Scientist: The target is a domain or more of a putative Se/S carrier protein-like domain-containing protein from Treponema: MNYIITFGTTTAAIQCDSMIKADPINAKLVPIPGFLKAGCGFACLFQNAQKEEVESWIGKNNISYETLIEVIYENGLISPKA

The starting design is a minibinder of 87 residues: MSLERLEELFDKAIETATKEDFRDFMMGLYDLDGEEMIKAMAIYKDRIADRLLSSSKSHEDKRAMFEFLIENGFPSLREAYRAFLAQ

In silico complex, binder last:
């Protein structure tokens, strides 16, 4: 499964990116997909993970985020899951 | 991903105005370190608008690329897109 979290500020997004380096998970910072609205225009994409893994990592690392949603990630494109 | 290679991908994407080439450019952006990607996005958002509007590609090709980019990482292009549609 693939998940996105959104951020209220660019500072929160940068902090999340730092935590990916410090406590590695299969995730990367991406521009917010067009079907979402967020305060800063950036999001974090978690790839090939279970929802529980993502939630555990977020909690362990005290990540400040607004929403967590499942997405489809294919051919470099992020799209909504029905 | 080097900044020189990213610029090459950008130039090709503008020249061809295809989803495939813009996807390659965007995957190059996503391959940057997070702070580099944020900086690059700020630089490219204005350049995309200028280059697409001044391109010799057809109106339909430009419309399709604006829509694709807005949906895929460049929602800030909506204002330029509205101006393009008003022409």
């Amino acid at each position: 499964m693939n998940y996105i979290i959104t951020f209220g500020t660019t500072t929160a997004a940068i902090q999340c990116d730092s935590m990916i380096k410090a406590d590695p998970i299969n995730a990367k910072l991406v521009p917010i997909p067009g079907f979402l609205k967020a305060g800063c225009g950036f999001a974090c994409l978690f790839q090939n993970a279970q929802k529980e893994e993502v939630e555990s990592w977020i909690g362990k690392n005290n990540i400040s985020y607004e929403t967590l949603i499942e997405v489809i990630y294919e051919n470099g494109l992020i799209s909504p899951k029905a | 991903m080097s900044l020189e290679r990213l610029e090459e991908l950008f130039d090709k994407a503008i020249e061809t105005a295809t989803k495939e080439d813009f996807r390659d450019f965007m995957m190059g952006l996503y391959d940057l370190d997070g702070e580099e990607m944020i900086k690059a996005m700020a630089i490219y958002k204005d350049r995309i608008a200028d280059r697409l509007l001044s391109s010799s590609k057809s109106h339909e090709d430009k419309r399709a690329m604006f829509e694709f980019l807005i949906e895929n990482g460049f929602p800030s292009l909506r204002e330029a897109y509205r101006a393009f549609l008003a022409q």

Where do they meet?

Colleague: Every structure and binding effect here comes from computation, with nothing measured. The binder's third helix covers a hydrophobic target patch made of Ile14, Leu29, Val30, Pro31 and Phe42, with the charged Asp17 and Lys21 nearby. Its second helix lies against target Pro31, Asn75, Gly76 and Leu77, while its fourth reaches Leu77 and the target loop around Gly34.

Scientist: What happens with the binder swaps p.Arg23Ile and p.Tyr30Phe?

Colleague: Predicted affinity is about the same, so the starting design remains the current lead. In helix 2, binder Ile23 still touches target Leu77 but loses arginine's contact with Asn75, backbone hydrogen bond included. Binder Phe30 keeps target Pro31 and adds Val30, and the binder's Gly34 backbone gains a hydrogen bond to target Asp17. Gains and losses may cancel.

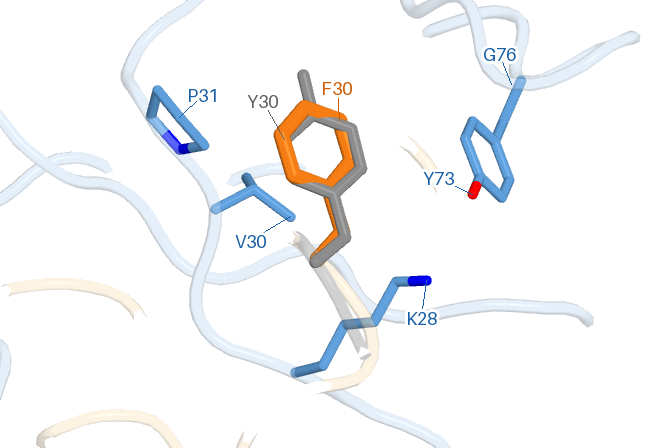
The p.Tyr30Phe swap, with the old side chain gray, the new one orange, and target Lys28, Val30, Pro31, Tyr73 and Gly76 blue. Only one of the repeated predictions is pictured each time, with dashes for its possible hydrogen bonds; the text follows the consensus of the predictions, so the two can differ.

Scientist: And p.Arg23Asp with p.Asp33Ser and p.Ile70Gln?

Colleague: That mutant is predicted to bind more weakly, and its placement is uncertain. It removes binder Arg23, which bonds to the target's Asn75 backbone, and Asp33, which forms a salt bridge with target Lys21. Binder Ile70 only grazes target Gly34. Losing either polar link could matter, but the swaps can't be separated.

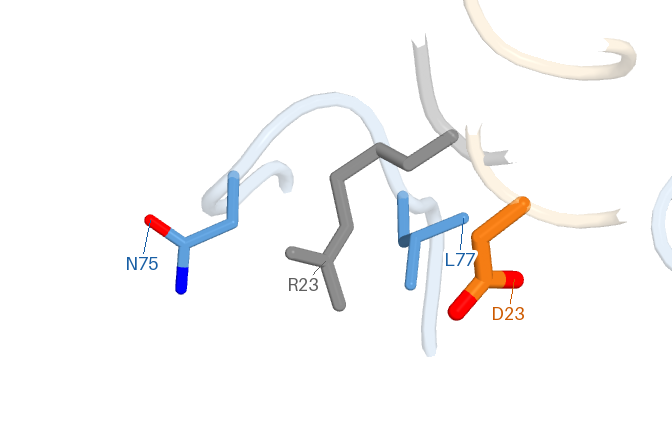
The p.Arg23Asp swap beside target Asn75 and Leu77.

Scientist: What about p.Lys19Arg?

Colleague: It leaves predicted binding essentially unchanged and isn't kept. Both side chains are positive, and neither makes lasting contact with the target from this part of helix 2.

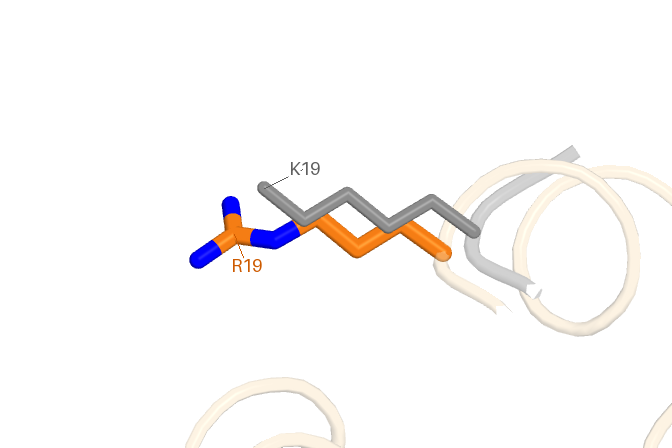
The p.Lys19Arg swap, with no target residue near enough to draw.

Scientist: How does p.Met41His fare?

Colleague: It is expected to enhance affinity, and this mutant becomes the current lead. From helix 3, both methionine and histidine rest against target Pro31 and Phe42, so the contacts alone don't explain the gain. Possibly a flat, rigid imidazole fits against those rings better than a flexible chain does.

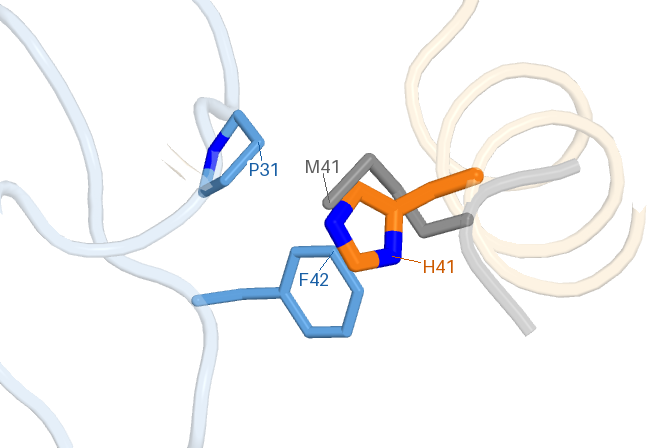
The p.Met41His swap beside target Pro31 and Phe42.

Scientist: What does p.Gly34Ile do?

Colleague: Predicted affinity falls, so glycine stays. Binder Gly34, at the start of helix 3, just brushes target Asp17 and Leu29. Isoleucine presses against both, plus Ile14 and Phe42, but binder Ile38 loses its contact with target Leu29. The added bulk may crowd a well-seated neighbour: touching more of the target needn't mean fitting it better.

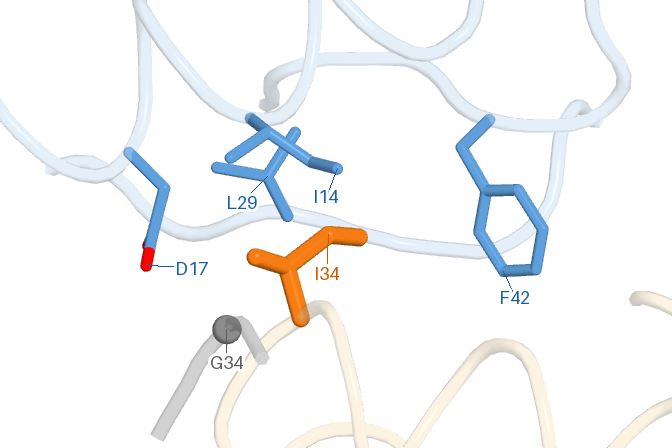
The p.Gly34Ile swap among target Ile14, Asp17, Leu29 and Phe42.

Scientist: And p.His41Thr?

Colleague: That is predicted to diminish binding, so histidine is retained. The mutant can't be positioned reliably, leaving its contacts unknown. Threonine is short and branched near the backbone, and may not reach target Pro31 and Phe42 as histidine and methionine do.

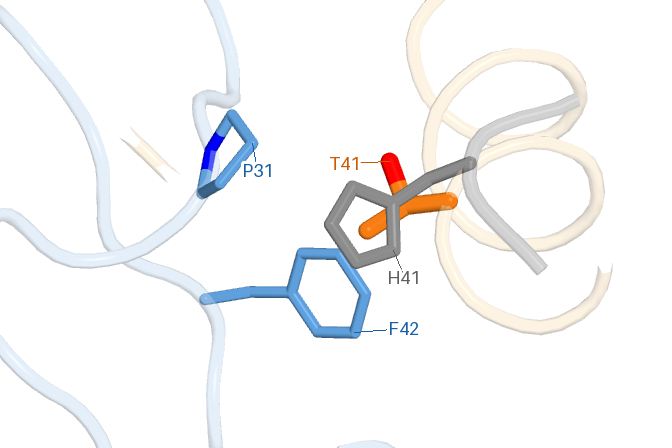
The p.His41Thr swap with target Pro31 and Phe42.

Scientist: Suppose p.Arg23Tyr, p.Asp33Thr and p.Glu35Ile come together?

Colleague: Predicted affinity is lower, with no dependable arrangement of the complex, and the current lead stands. There, binder Arg23 engages target Asn75 and Leu77, while binder Glu35 skims target Ile14 and Asp17. Replacing the binder's loop residue Asp33 removes a like charge near target Asp17, but also the salt bridge to Lys21. That may be a poor trade, though no swap is isolated.

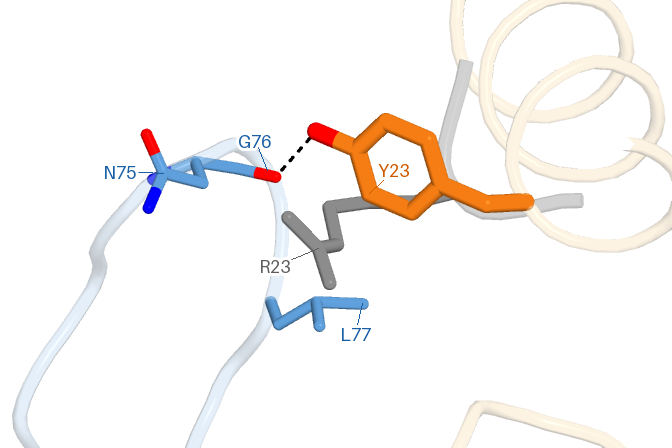
The p.Arg23Tyr swap near target Asn75, Gly76 and Leu77.

Scientist: What of p.Met27Tyr, p.Phe68Glu and p.Glu71Asp?

Colleague: They are expected to reduce affinity sharply and are dropped. How this mutant sits is unclear. In the current lead, binder Met27 lies on target Gly76, binder Phe68 on target Leu77, and binder Glu71 shares a backbone hydrogen bond with target Gly34. A charge facing leucine is a plausible culprit, although a bulky tyrosine could also disturb the fit.

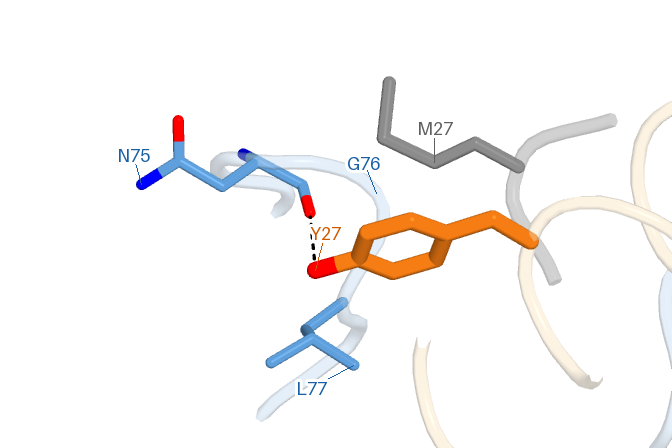
The p.Met27Tyr swap beside target Asn75, Gly76 and Leu77.

Scientist: How about p.Ile38Tyr?

Colleague: Predicted affinity falls steeply, so isoleucine stays. From helix 3, it nestles among target Ile14, Leu29 and Phe42. The mutant has no trustworthy placement, but tyrosine's long ring and polar hydroxyl probably suit that compact hydrophobic space poorly.

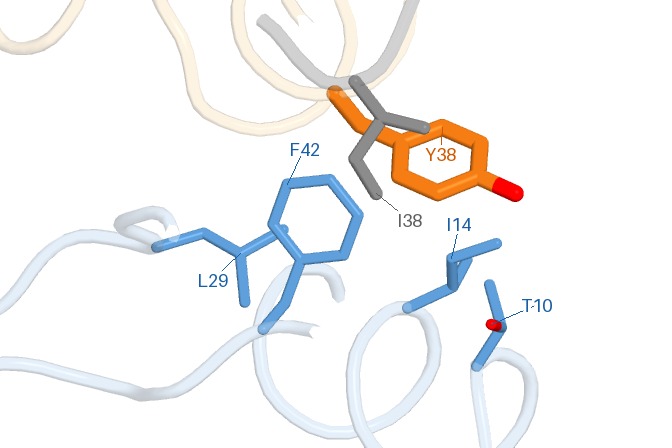
The p.Ile38Tyr swap among target Thr10, Ile14, Leu29 and Phe42.

Scientist: And p.Met26Leu with p.His41Met?

Colleague: This mutant is predicted to bind more weakly and is set aside. Binder Met26 has marginal contact with target Leu77, and leucine has no consistent contact. Binder Met41 meets target Pro31 and Phe42, as histidine does. Since that swap undoes the earlier gain, it is the likelier cause.

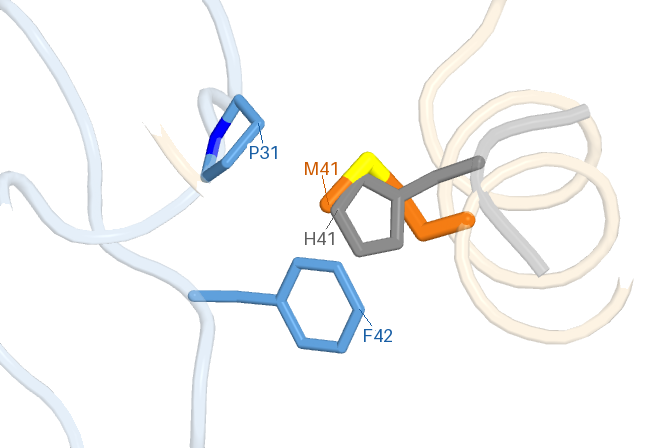
The p.His41Met swap next to target Pro31 and Phe42.

Scientist: What comes of p.Tyr30Gln with p.Ile43Thr?

Colleague: Predicted affinity rises greatly, and both swaps enter the current lead. Binder Tyr30 lies against target Val30 and Pro31. Glutamine gives up Pro31, keeps Val30, and hydrogen-bonds to target Tyr73 and the backbone of Gly76. Elsewhere, binder Gly73 gains a backbone hydrogen bond with target Ile32, while binder Arg23 loses its bond to target Asn75. Binder position 43 has no steady contact either way. Glutamine's amide, able to donate and accept hydrogen bonds, is thus the likelier contributor, though it isn't tested alone.

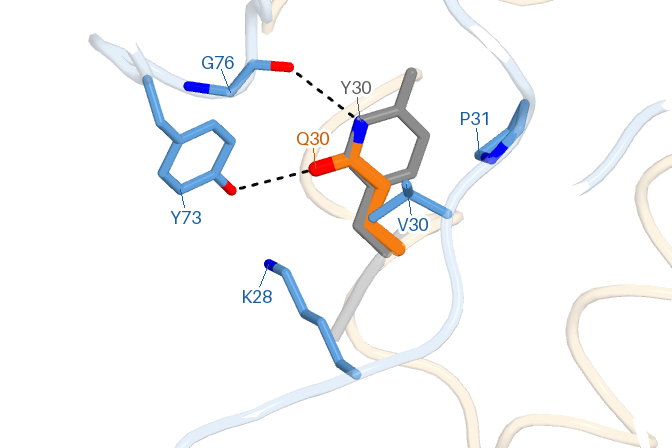
The p.Tyr30Gln swap with target Lys28, Val30, Pro31, Tyr73 and Gly76.

Scientist: What does p.Ile38Lys do?

Colleague: It is predicted to diminish binding severely and is rejected. Binder Ile38 now contacts target Thr10, Ile14, Leu29 and Phe42, and lysine keeps all but Leu29. Burying a charge there is probably costly. Together with the tyrosine result, this suggests that both shape and hydrophobicity matter.

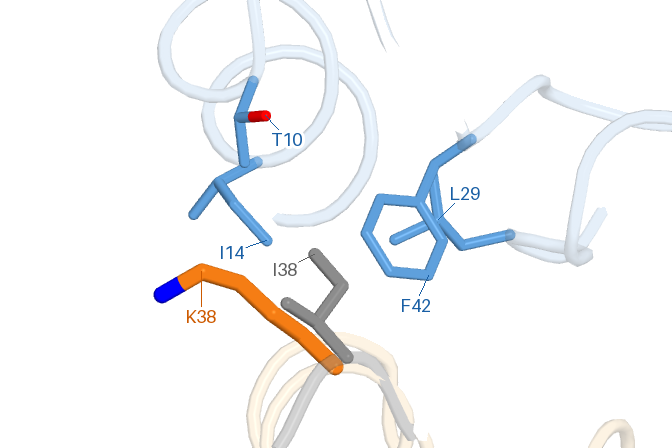
The p.Ile38Lys swap among target Thr10, Ile14, Leu29 and Phe42.

Scientist: And the combination of p.Gly34Tyr, p.Met37Asp and p.Ile38Ser?

Colleague: Predicted affinity is far lower, the binding geometry is unresolved, and none is kept. In the current lead, binder Met37 covers target Leu29, Val30, Pro31 and Phe42, right beside binder Ile38. Aspartate and serine would strip away much of that hydrophobic cover, while tyrosine adds bulk near target Asp17 and Leu29. Any of them could contribute.

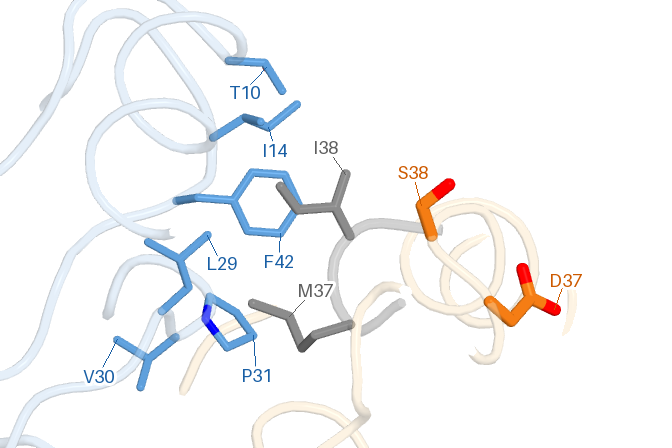
The p.Ile38Ser and p.Met37Asp swaps, laid onto the earlier design's pose, with target Thr10, Ile14, Leu29, Val30, Pro31 and Phe42.

Scientist: How do p.Met26Leu, p.Glu35Gly and p.Leu52Val fare?

Colleague: The mutant is predicted to bind more tightly and becomes the current lead. Binder position 26 shifts a glancing contact from target Pro31 to Leu77. Binder Glu35 leans on target Ile14, whereas glycine only brushes Asp17, and binder position 52 has no steady contact before or after. Meanwhile, binder Arg78 gains a hydrogen bond to the target's Gly34 backbone. That bond may help, as may removing a negative charge near target Asp17, but no single swap can take the credit.

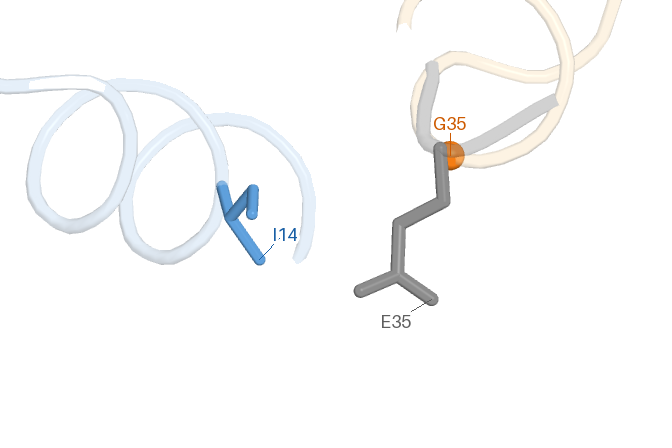
The p.Glu35Gly swap beside target Ile14.

Scientist: What about p.Arg23Ala with p.Asn72Asp?

Colleague: They are expected to reduce affinity greatly, so neither carries forward. Binder Ala23 keeps target Leu77 but loses Asn75. The binder's loop residue Asn72 lightly touches target Ile32, Gly34 and Leu77, whereas aspartate sits against Leu77. Binder Phe68 also loses that leucine, and binder Gly73 loses its backbone bond with target Ile32. The new charge may unsettle the loop, though the shorter side chain at 23 could share the blame.

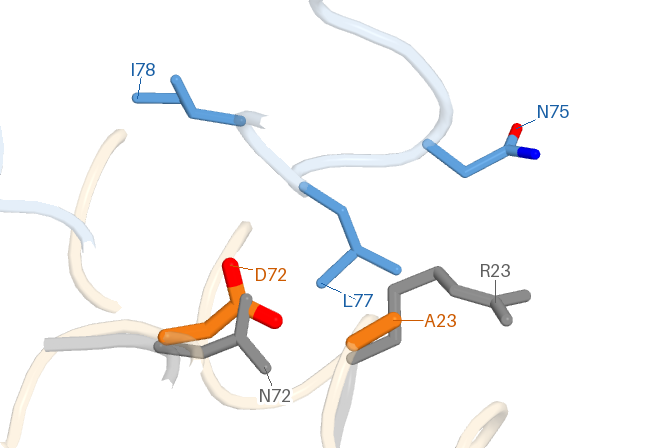
The p.Arg23Ala and p.Asn72Asp swaps near target Asn75, Leu77 and Ile78.

Scientist: And p.Ser54Ala?

Colleague: Predicted affinity holds roughly level, and the current lead is unchanged. Neither side chain engages the target from this part of helix 3, which probably explains why the hydroxyl matters little.

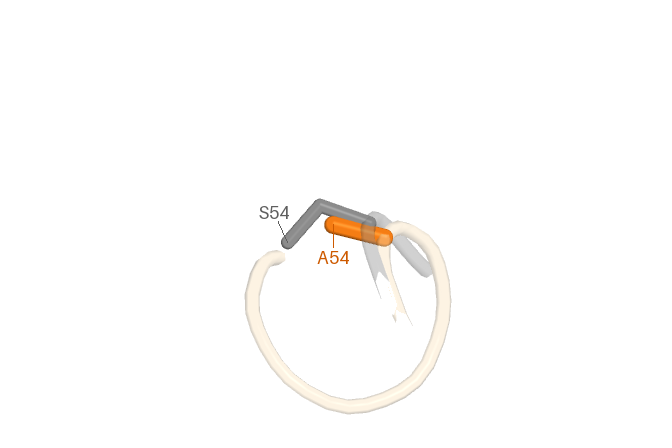
The p.Ser54Ala swap, with no target residue close enough to show.

Scientist: What happens with p.Ile14Ala and p.Ala42Asp?

Colleague: The mutant is predicted to bind about as tightly, and isn't adopted. These binder positions, in helices 1 and 3, make no persistent target contact before or after. Binder Arg78 loses its bond to the target's Gly34 backbone, suggesting that this bond isn't essential.

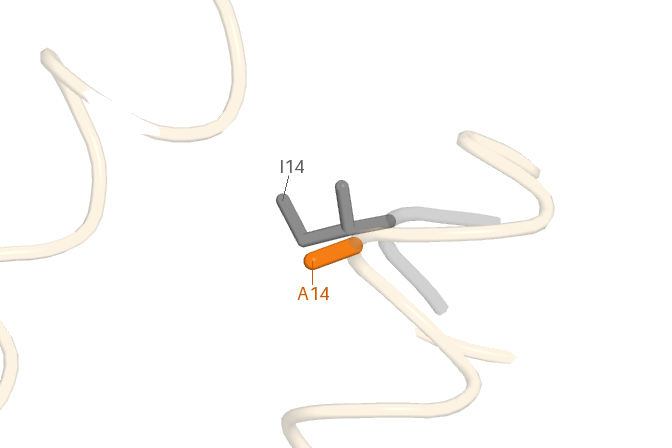
The p.Ile14Ala swap, with no target residue within drawing range.

Scientist: Which design comes out best overall?

Colleague: The one carrying p.Met26Leu, p.Tyr30Gln, p.Glu35Gly, p.Met41His, p.Ile43Thr and p.Leu52Val. Its predicted affinity is far higher than the starting design's, and its interface is modelled with confidence. Its sequence is: MSLERLEELFDKAIETATKEDFRDFLMGLQDLDGGEMIKAHATYKDRIADRVLSSSKSHEDKRAMFEFLIENGFPSLREAYRAFLAQ

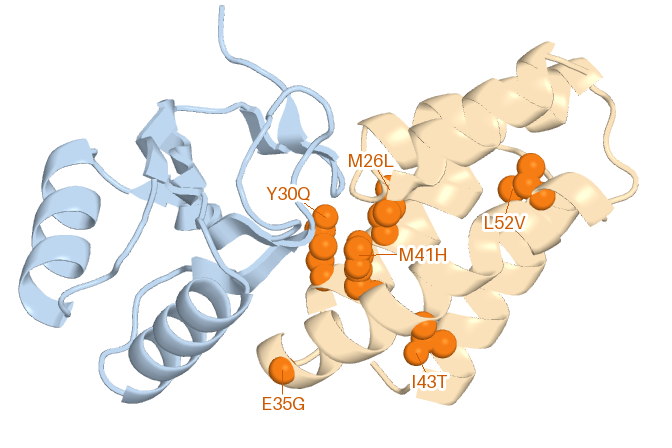
The whole final complex, with the target pale blue, the binder pale orange, and side chains that differ from the start as orange spheres.

Scientist: So what does this target want from a binder?

Colleague: The predictions favor a closely fitted hydrophobic centre, with binder Met37 and Ile38 over the target patch around Leu29 and Phe42. Beside them, they prefer histidine to methionine or threonine at binder position 41, against target Pro31 and Phe42, and a space-saving glycine at binder position 34.

Around that centre, they favor designs with well-matched polar groups: binder Gln30 bonding to target Tyr73 and Gly76, binder Asp33 pairing with target Lys21, and the backbones of binder Glu71 and Gly73 meeting target Gly34 and Ile32. Binder Arg23, Met27 and Phe68 cover the target stretch from Asn75 to Leu77. The side-chain evidence here comes from combined swaps, so it is less certain, and isoleucine at binder position 23 is tolerated alongside Phe30.

On the binder, the predictions argue against tyrosine or lysine at 38 and bulk at 34. More tentatively, they disfavor losing Asp33 or placing acidic side chains at 37, 68 or 72, where they would face hydrophobic target surface.